Target (ribosomal RNA large subunit methyltransferase H from Thermodesulfovibrio yellowstonii): MYRFKIYYPGKTKAKFIKEGIDHYIKLLSPFAKVELIELKEGHGDKEKVTEEESKTILNSLKGDFILLHRDGKSLSSTEFADFIKDKSLTQFVIGGVYGVNEAVFKAASFRLSLSSLTFTHEISRLLLLEQLYRAITIIHGKSYHY
Starting binder, a 76-residue minibinder: GLEAELARFQNPELAKEEVRKAVSSPKARARLKRLKREFAKNPGLFGQWIMELAAAAADVPGAEQLSKDFSEEDLQ

The two are predicted to dock like this:
Amino acid sequence: MYRFKIYYPGKTKAKFIKEGIDHYIKLLSPFAKVELIELKEGHGDKEKVTEEESKTILNSLKGDFILLHRDGKSLSSTEFADFIKDKSLTQFVIGGVYGVNEAVFKAASFRLSLSSLTFTHEISRLLLLEQLYRAITIIHGKSYHY
Amino acid sequence: GLEAELARFQNPELAKEEVRKAVSSPKARARLKRLKREFAKNPGLFGQWIMELAAAAADVPGAEQLSKDFSEEDLQ
């Protein structure tokens, strides 16, 4: 059984995103345990929020992690499936509303881009879970459920 | 219905045409935003649709303008 740990600042507030996250966690449950790790949000202006949240991220993770970042590498669904296939634990970081600082960016073992489009931080949480479900269907040779 | 709309975006050439229209036409952009609100009512379909749209956008000049349309503020 795979384990996915997903770290991000704050709670998911948008109802449709919460429902979508729950949907994909349910679909993943025969194959993977998903842990959502909601870290403390930063407060203040952009710089203060970014620095506080980045410090919390670095203090909270041990081991390798994949940073979701628009400047990261794009992978096909097959490439992403291959990337996670042989790992029992994969850790992901999604930045808050203002993203992460350079220390988090450089500390990531891999930087992943989901799209050239800029998504909000909460939408990125949903999209990561959709991509994990898609990858699991590829690994197990199953049809994607609509 | 929404499944038919998703199937359209799963066709790469149709998806690119929808993105091209949205970049150049306020009416087409508004239609895309309405479609986003409809897909948000079914989050499983929303995730699939938005990823197909994003894949199409990678090949369409000017598509980065649409990033403002992917805010959850419009989905309350």
């Amino acid at each position: 059984m795979y384990r996915f740990k997903i770290y991000y600042p704050g709670k998911t507030k948008a109802k449709f995103i919460k429902e979508g996250i729950d949907h994909y966690i349910k679909l993943l449950s025969p194959f993977a345990k998903v842990e959502l790790i909601e870290l403390k949000e930063g407060h203040g202006d952009k710089e203060k929020v970014t620095e506080e949240e980045s410090k919390t991220i670095l203090n909270s993770l041990k081991g390798d992690f994949i940073l979701l970042h628009r400047d990261g590498k794009s992978l096909s669904s097959t490439e992403f499936a291959d990337f996670i296939k042989d790992k029992s634990l994969t850790q992901f970081v999604i930045g808050g509303v203002y993203g992460v600082n350079e220390a988090v960016f450089k500390a990531a073992s891999f930087r992943l881009s989901l799209s050239s489009l800029t998504f909000t931080h909460e939408i990125s949480r949903l999209l990561l879970l959709e991509q994990l479900y898609r990858a699991i269907t590829i690994i197990h040779g199953k049809s994607y459920h609509y | 219905g929404l499944e038919a709309e998703l199937a359209r975006f799963q066709n790469p050439e149709l998806a690119k045409e929808e993105v091209r229209k949205a970049v150049s036409s306020p009416k087409a952009r508004a239609r895309l935003k309405r479609l986003k609100r409809e897909f948000a009512k079914n989050p499983g379909l929303f995730g699939q649709w938005i990823m197909e749209l994003a894949a199409a956008a990678a090949d369409v000049p000017g598509a980065e303008q649409l990033s403002k349309d992917f805010s959850e503020e419009d989905l309350q």

Q: Where does the binder sit, and what does it use?

A: The site on the target has four parts: a helix with F16, E19, G20 and Y24, a second helix running from E122 to R134, the loop from L114 to T120, and the chain end at Y144, H145 and Y146. It mixes greasy and aromatic surface with charges of both signs. The binder's longest stretch of contact is its helix 4. There F46 packs on F16 and L126, I50 and M51 cover L127, Q48 meets Y144 and Y146, and the backbone of G44 hydrogen-bonds to Y24. Helix 5 adds S67 and F70 against the loop, and the binder's tail adds E72 and L75.

Structures and outcomes alike are computed, not measured: each effect reported here rests on how a structure prediction model scores the interface. Whether any of these designs really binds is unknown.

Variant 1: positions 40, 43, 46 and 47

Q: In the starting design, the first baseline, A40 packs on the target's F16, P43 on E19 and G20, and F46 on F16 and L126, while G47 only grazes Y24, L127 and E130. How's binding affected by A to D at position 40, P to G at 43, F to L at 46 and G to M at 47?

A: Negatively, and by a large margin in the prediction. The baseline stays. The model settles on no reliable pose, so there are no new contacts to read. One plausible factor is size, since methionine is far bulkier than the glycine it replaces, but four mutations came together and none can be blamed alone.

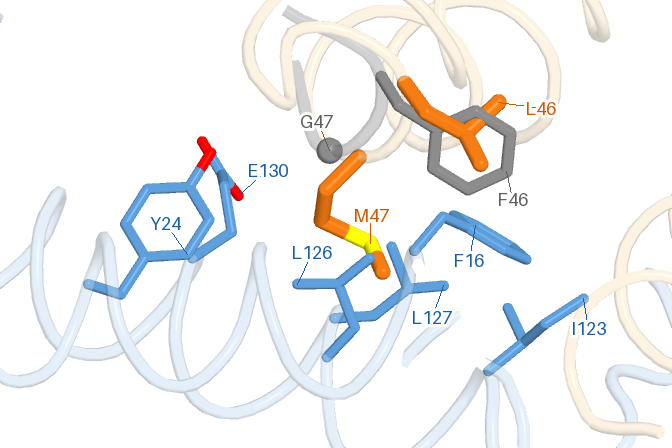
Close-up of G to M at position 47 and F to L at position 46, with the old side chains gray, the new ones orange and the target's F16, Y24, I123, L126, L127 and E130 blue, the variant laid onto the earlier design's pose. Here and below, any dashes link polar atoms that lie close in one sampled model; the text counts only contacts that most of the models share.

Variant 2: positions 48 and 71

Q: Q48 lies against the target's Y144 and Y146, and S71, in the tail, lightly meets T120 and I123. Determine whether the variant with Q to K at position 48 and S to F at position 71 retains, exceeds, or falls short of the binding of the baseline.

A: It falls short of it, by prediction, and the baseline is unchanged. The binding pose is too uncertain to interpret, so nothing in the contacts explains the drop or separates the lysine from the phenylalanine.

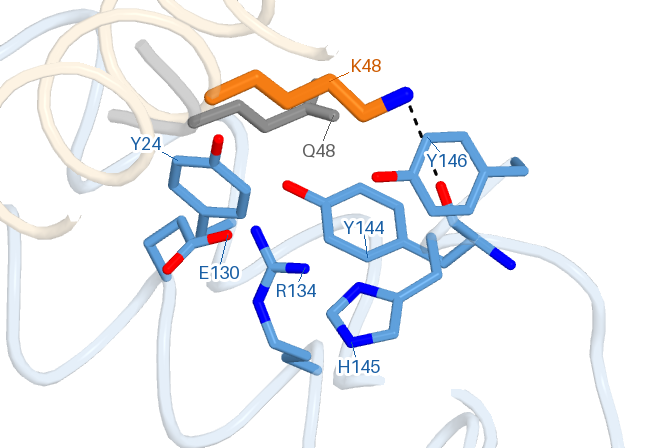
Close-up of Q to K at position 48, with the target's Y24, E130, R134, Y144, H145 and Y146.

Variant 3: positions 40, 50, 72 and 75

Q: A40 and L75 both pack on the target's F16, and I50 packs on F119 and L127. E72 reaches A14, F16, I17 and T120, hydrogen-bonds to T120, and sits near E122, which carries the same charge. Does A to V at position 40, I to L at 50, E to I at 72 and L to G at 75 compromise binding relative to the baseline?

A: No, it roughly matches it in the prediction, and the baseline is kept. V40 and L50 hold the old contacts, I72 moves to L117, T118 and F119, and G75 has no lasting contact. The whole pose shifts, and S67 loses its hold on T118. New greasy contact may be offsetting what is lost.

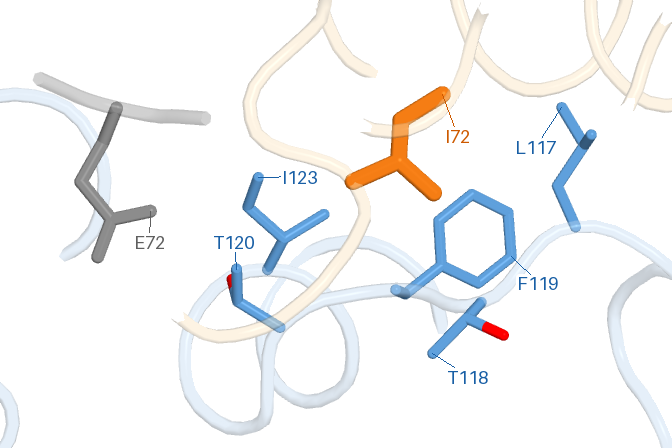
Close-up of E to I at position 72, with the target's L117, T118, F119, T120 and I123, the old binder laid onto the new pose.

Variant 4: positions 43 and 50

Q: P43 packs on the target's E19 and G20, and I50 on F119 and L127. Thinking about P to E at position 43 and I to V at position 50 for the binder. Worth it?

A: Probably not; binding is predicted to fall, and the baseline stands. The pose can't be trusted in detail. Placing a glutamate where the proline met E19 would bring two negative charges together, which is a likely contributor, though the valine was changed at the same time.

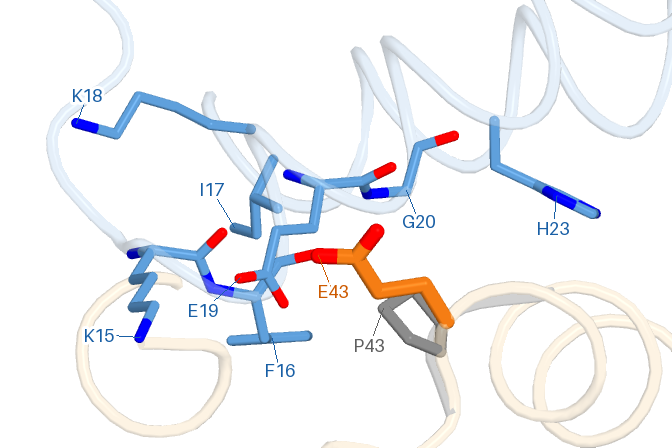
Close-up of P to E at position 43, with the target's K15, F16, I17, K18, E19, G20 and H23, the variant laid onto the earlier design's pose.

Variant 5: positions 47 and 55

Q: G47 only grazes the target's Y24, L127 and E130, and A55 has no steady contact with the target. How's binding affected by G to A at position 47 and A to E at position 55?

A: Positively, in the prediction, and this variant becomes the baseline. A47 now packs on Y24, L126 and E130, while E55 still touches nothing on the target. The small added methyl group probably fills space that glycine left open, although the glutamate's share can't be ruled out.

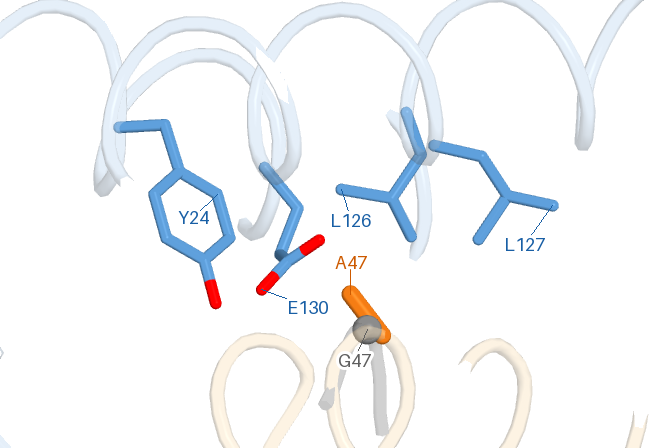
Close-up of G to A at position 47, with the target's Y24, L126, L127 and E130.

Variant 6: positions 48 and 51

Q: In the new baseline Q48 packs on the target's E130, Y144 and Y146, and M51 on L127 and Q131. Determine whether the variant with Q to E at position 48 and M to V at position 51 retains, exceeds, or falls short of the binding of the baseline.

A: It falls short of it, by prediction, so the baseline holds. E48 loses both tyrosines and keeps only light contact with Y24, E130 and R134. V51 is also reduced to light contact. A likely reason is that glutamate is poorly placed beside the like-charged E130, with the shorter valine covering less surface.

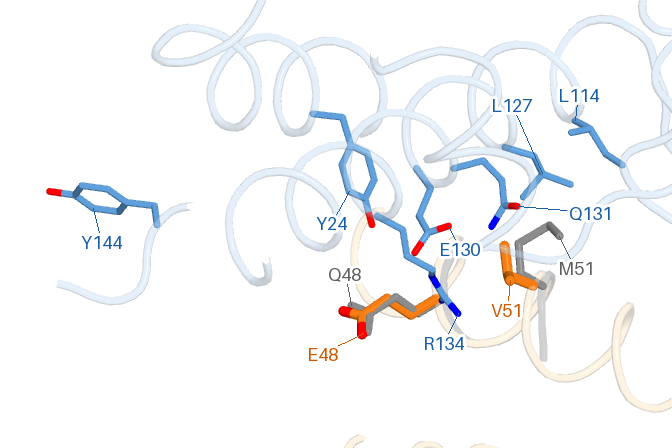
Close-up of Q to E at position 48 and M to V at position 51, with the target's Y24, L114, L127, E130, Q131, R134 and Y144.

Variant 7: positions 43 and 72

Q: P43 packs on the target's F16, E19 and G20. E72 packs on F16, I17, T120 and I123 and hydrogen-bonds to T120, despite the like charge of E122 nearby. Does P to Q at position 43 and E to D at position 72 compromise binding relative to the baseline?

A: Yes, it's predicted to compromise it, and the baseline is retained. Q43 loses F16, while D72 loses its packing and its hydrogen bond yet stays near E122. Aspartate is shorter than glutamate, so it probably keeps the unfavorable charge without the reach that made up for it.

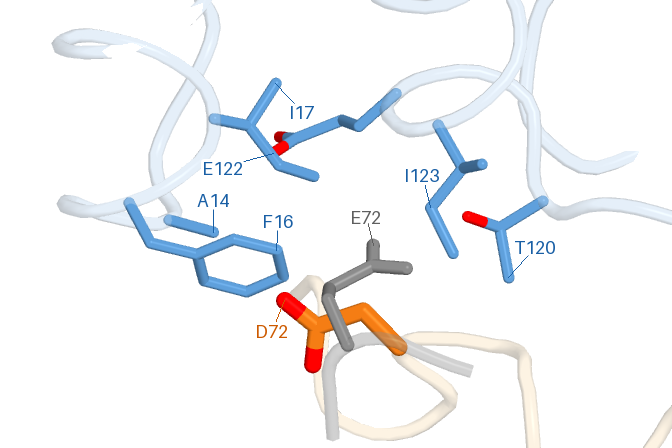
Close-up of E to D at position 72, with the target's A14, F16, I17, T120, E122 and I123.

Variant 8: positions 51 and 71

Q: M51 packs on the target's L127 and Q131, and S71 makes slight contact with T120 and I123. Thinking about M to V at position 51 and S to D at position 71 for the binder. Worth it?

A: Probably not; binding is predicted to fall, and the baseline doesn't change. V51 keeps Q131 but loses L127, and D71 has no steady contact. Valine's smaller side chain likely gives up greasy surface that methionine covers, though the aspartate may matter too.

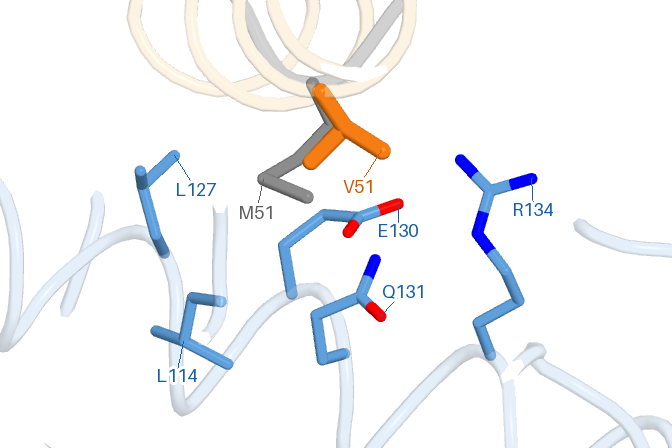
Close-up of M to V at position 51, with the target's L114, L127, E130, Q131 and R134.

Variant 9: positions 42 and 48

Q: N42, in a loop, has no steady contact with the target, while Q48 packs on E130, Y144 and Y146. How's binding affected by N to Q at position 42 and Q to R at position 48?

A: Positively, by prediction, and this variant is the new baseline. Q42 still touches nothing steadily. R48 keeps all three partners and adds a side-chain hydrogen bond to the backbone of Y144, at the price of sitting near the like-charged R134. The added bond and the opposite charge of E130 probably outweigh that cost.

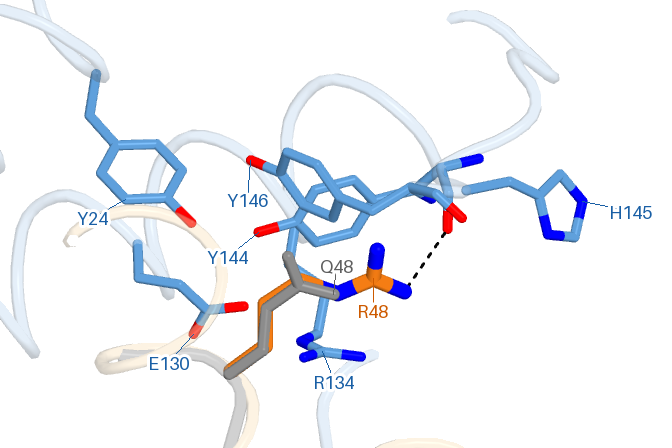
Close-up of Q to R at position 48, with the target's Y24, E130, R134, Y144, H145 and Y146.

Variant 10: positions 50, 54, 69 and 72

Q: I50 packs on the target's F119 and L127, A54 skims S115, L117 and F119, and D69 has no steady contact. E72 packs on A14, F16, I17, T120 and I123, hydrogen-bonds to T120, and lies near E122. Determine whether the variant with I to A at position 50, A to G at 54, D to I at 69 and E to L at 72 retains, exceeds, or falls short of the binding of the baseline.

A: It exceeds it, by a large predicted margin, and becomes the baseline. A50 keeps only F119, the backbone of G54 hydrogen-bonds to S116, and L72 packs on T120, E122 and I123. I69 stays clear of the target. Elsewhere F46 gains I123, L53 gains L117, and the backbone of A58 hydrogen-bonds to S116. Closer backbone contact with the loop may be part of the gain, but the four mutations can't be separated.

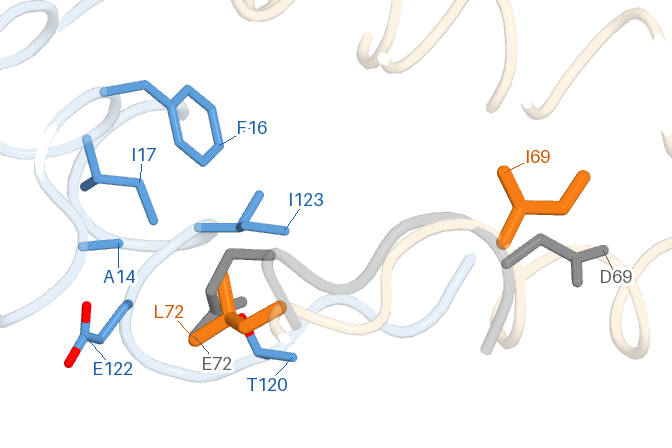
Close-up of E to L at position 72 and D to I at position 69, with the target's A14, F16, I17, T120, E122 and I123.

Variant 11: positions 3 and 54

Q: E3 has no steady contact with the target, and the backbone of G54 hydrogen-bonds to S116. Does E to S at position 3 and G to S at position 54 compromise binding relative to the baseline?

A: Yes, the prediction is a loss, and the baseline remains. S54 hydrogen-bonds to S115 instead, and S3 touches nothing. E52 gains a salt bridge with R134, but F46 loses I123, R48 loses E130 and A50 loses F119. The extra bulk of serine at this close point probably disturbs the fit around it.

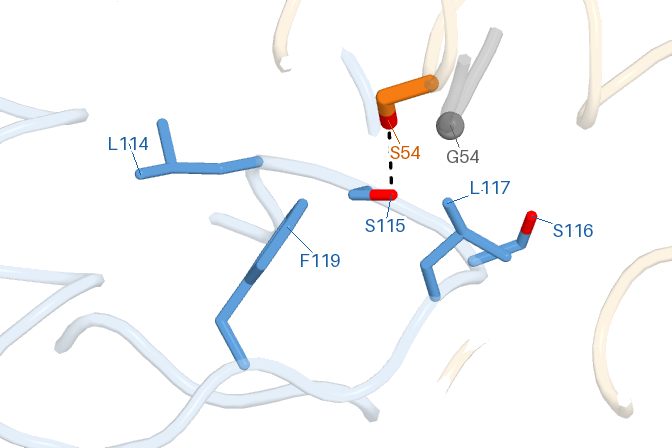
Close-up of G to S at position 54, with the target's L114, S115, S116, L117 and F119.

Variant 12: positions 47 and 57

Q: A47 packs on the target's L126 and E130, and A57 on L117. Thinking about A to R at position 47 and A to Y at position 57 for the binder. Worth it?

A: Probably not; a large fall in binding is predicted, and the baseline is untouched. No dependable pose emerges. Both mutations put a large side chain where a small one packed closely, so crowding is the likely trouble, at one position or both.

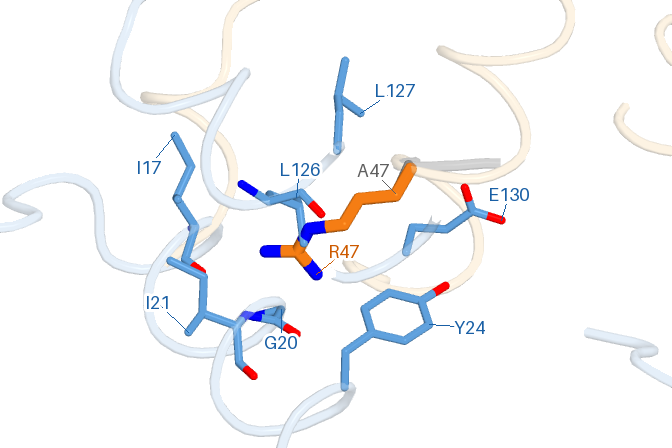
Close-up of A to R at position 47, with the target's I17, G20, I21, Y24, L126, L127 and E130, the variant laid onto the earlier design's pose.

Variant 13: positions 47 and 75

Q: A47 packs on the target's L126 and E130, and L75 on F16. How's binding affected by A to Y at position 47 and L to F at position 75?

A: Negatively, with a large predicted drop, and the baseline stays in place. The model is again unsure how the two proteins meet. Tyrosine is much larger than alanine, so crowding at position 47 is a reasonable inference, but the phenylalanine isn't cleared.

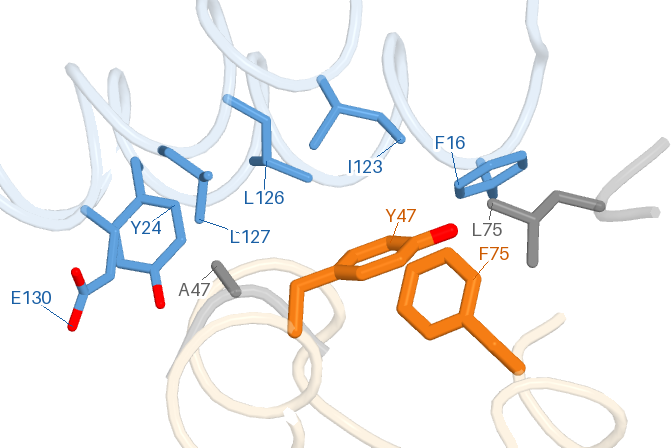
Close-up of A to Y at position 47 and L to F at position 75, with the target's F16, Y24, I123, L126, L127 and E130.

Variant 14: positions 45 and 66

Q: L45 packs on the target's Y146, and L66 lightly meets L117. Determine whether the variant with L to F at position 45 and L to K at position 66 retains, exceeds, or falls short of the binding of the baseline.

A: It falls well short of it, by prediction, and the baseline carries on. There is no firm pose to examine. Lysine brings a charge to a spot facing greasy L117, a plausible cause, though the larger ring at position 45 could also contribute.

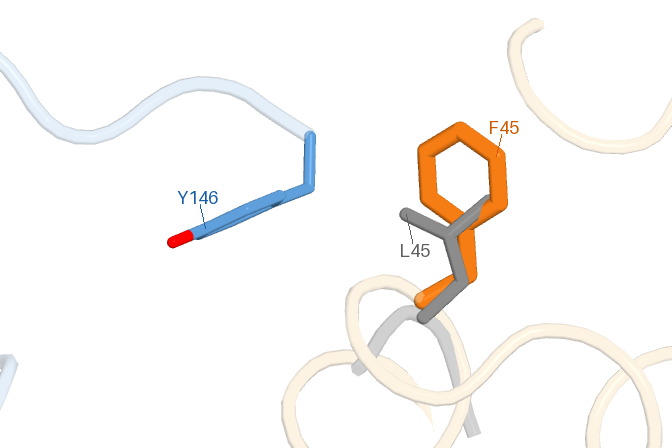
Close-up of L to F at position 45, with the target's Y146, the variant laid onto the earlier design's pose.

Variant 15: positions 3, 45, 64 and 76

Q: L45 packs on the target's Y146 and E64 brushes L117, while E3 and Q76 have no steady contact. Does E to D at position 3, L to V at 45, E to R at 64 and Q to F at 76 compromise binding relative to the baseline?

A: Yes, it's predicted to compromise it, and the baseline is kept. V45 loses Y146, as does R48, and R64 comes near the target's own R70. F76 grazes A14, and A50 gains L127. The shorter valine and the new pairing of like charges are both likely costs, and the contacts don't rank them.

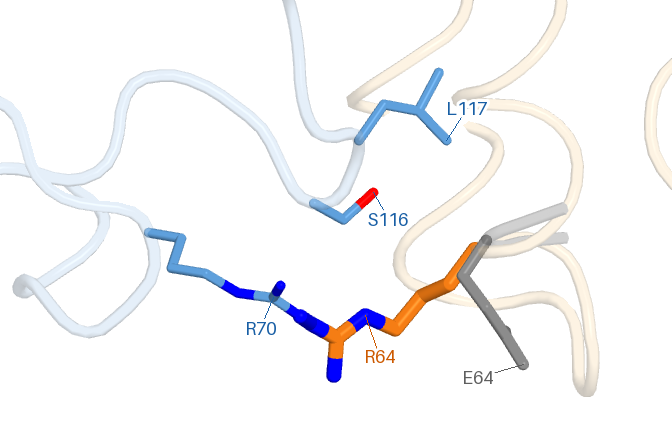
Close-up of E to R at position 64, with the target's R70, S116 and L117.

Variant 16: positions 48 and 66

Q: R48 packs on the target's E130, Y144, H145 and Y146 and hydrogen-bonds to the backbone of Y144, with R134 nearby. L66 lightly touches L117. Thinking about R to L at position 48 and L to R at position 66 for the binder. Worth it?

A: Probably not; binding is predicted to fall by a large margin, and the baseline is unaltered. The pose is unresolved. Leucine can't make the hydrogen bond that arginine made, and the new arginine puts charge near a greasy residue. Either could matter.

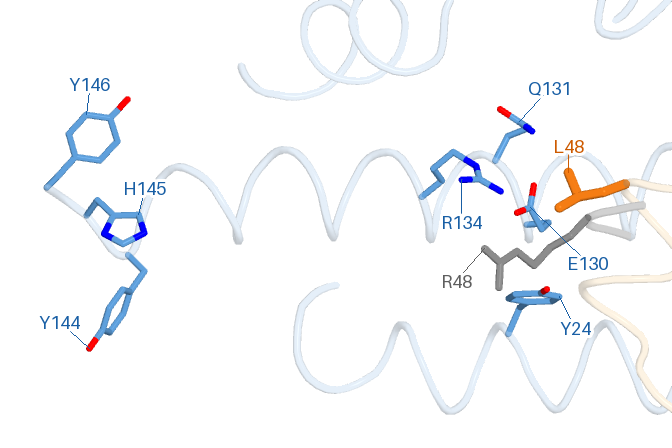
Close-up of R to L at position 48, with the target's Y24, E130, Q131, R134, Y144, H145 and Y146.

Variant 17: positions 40, 45, 48 and 67

Q: A40 packs on the target's F16, L45 on Y146, and R48 on E130, Y144, H145 and Y146 with a hydrogen bond to the backbone of Y144. S67 packs on T118 and hydrogen-bonds to its backbone. How's binding affected by A to M at position 40, L to Y at 45, R to H at 48 and S to M at 67?

A: Negatively, and strongly so in the prediction; the baseline persists. M40 and Y45 keep their partners. H48 hydrogen-bonds to R134 and Y146 but loses E130 and H145, and M67 packs on L117, T118 and F119 without the old hydrogen bond. That lost bond may count, but so many contacts survive that they don't explain a fall this large.

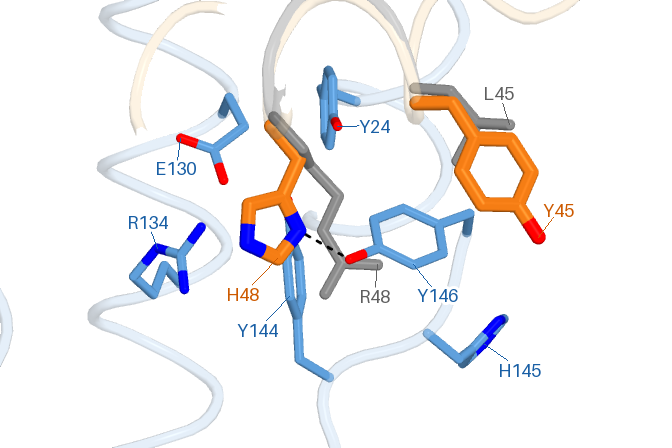
Close-up of R to H at position 48 and L to Y at position 45, with the target's Y24, E130, R134, Y144, H145 and Y146.

Variant 18: positions 63 and 66

Q: A63 and L66 each make only light contact with the target's L117. Determine whether the variant with A to T at position 63 and L to F at position 66 retains, exceeds, or falls short of the binding of the baseline.

A: It falls far short of it, by prediction, and the baseline stays. F66 now packs on L117, and L72 gains F16 and I17, but S67 loses both its packing and its hydrogen bond to T118, and F46 loses L126. The larger ring probably pushes its surroundings out of place, with threonine's part unknown.

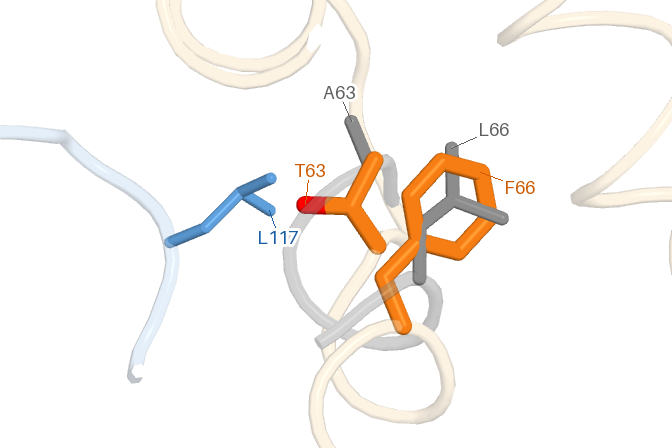
Close-up of L to F at position 66 and A to T at position 63, with the target's L117.

Variant 19: positions 46 and 48

Q: F46 packs on the target's F16, I123 and L126. R48 packs on E130, Y144, H145 and Y146 and hydrogen-bonds to the backbone of Y144. Does F to V at position 46 and R to W at position 48 compromise binding relative to the baseline?

A: Yes, heavily, according to the prediction, and the baseline is unchanged. The model finds no pose worth reading. Valine is much smaller than phenylalanine and tryptophan lacks arginine's charge, so both sites probably lose something, in unknown proportion.

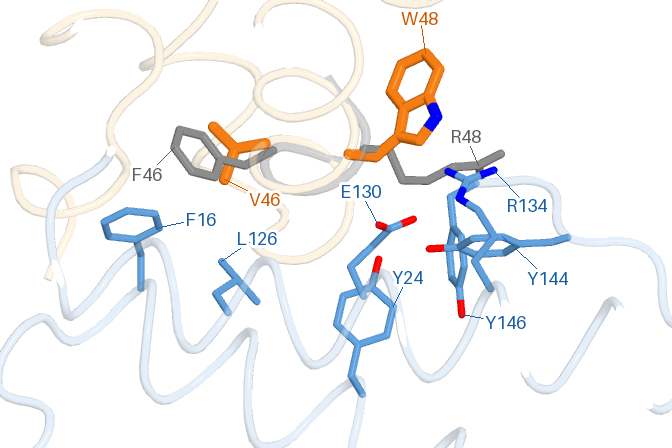
Close-up of R to W at position 48 and F to V at position 46, with the target's F16, Y24, L126, E130, R134, Y144 and Y146, the variant laid onto the earlier design's pose.

The overall best

Q: Which design comes out on top?

A: The variant with A50, G54, I69 and L72, which also carries A47, E55, Q42 and R48 from earlier rounds. It is predicted to bind far better than the starting design, with a confidently modelled interface.

Final binder: GLEAELARFQNPELAKEEVRKAVSSPKARARLKRLKREFAKQPGLFARWAMELGEAAADVPGAEQLSKIFSLEDLQ

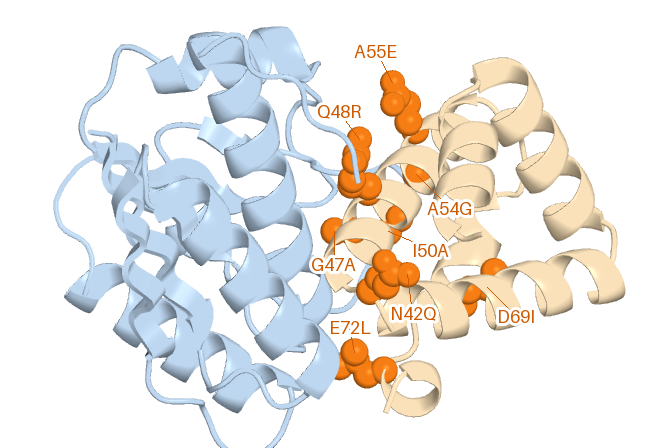
The whole final complex, with the target pale blue, the binder pale orange, and the side chains that differ from the start shown as orange spheres.

What this target wants from a binder

Q: Which positions carry the interface, and what does each need?

A: The predictions favor a helix laid closely along the target, large only where there is room. F46 supplies the broad greasy contact with F16, I123 and L126, and both variants that shrink it fall, though never alone. Position 47 wants a small side chain: alanine comes with a gain, while methionine, arginine and tyrosine all come with large losses. M51 is worth keeping, since valine falls both times. Leucine at position 45 suits Y146 better than the valine, phenylalanine or tyrosine tried, each in company.

Position 48 favors arginine, which meets E130 and the chain end at Y144 to Y146. Lysine, glutamate, leucine, histidine and tryptophan all appear in weaker variants, so neither positive charge nor an aromatic ring seems enough by itself.

Near the loop from S115 to T118, small residues at positions 54, 57 and 58 allow close approach, and S67 holds T118. L66 tolerates none of the lysine, arginine or phenylalanine tried, even though it barely meets the target.

At the edge, P43 suits E19 and G20 better than glycine, glutamate or glutamine in the combinations tried. Position 72 does best with leucine, in a variant with three other mutations; isoleucine is neutral in its own combination, and aspartate near E122 goes with a loss.

Q: What is best avoided?

A: Bulk at positions 47 and 57, added negative charge near E19, E122 or E130, and charge at position 66. Most mutations came in groups, so these are leanings in the predictions, not proven rules.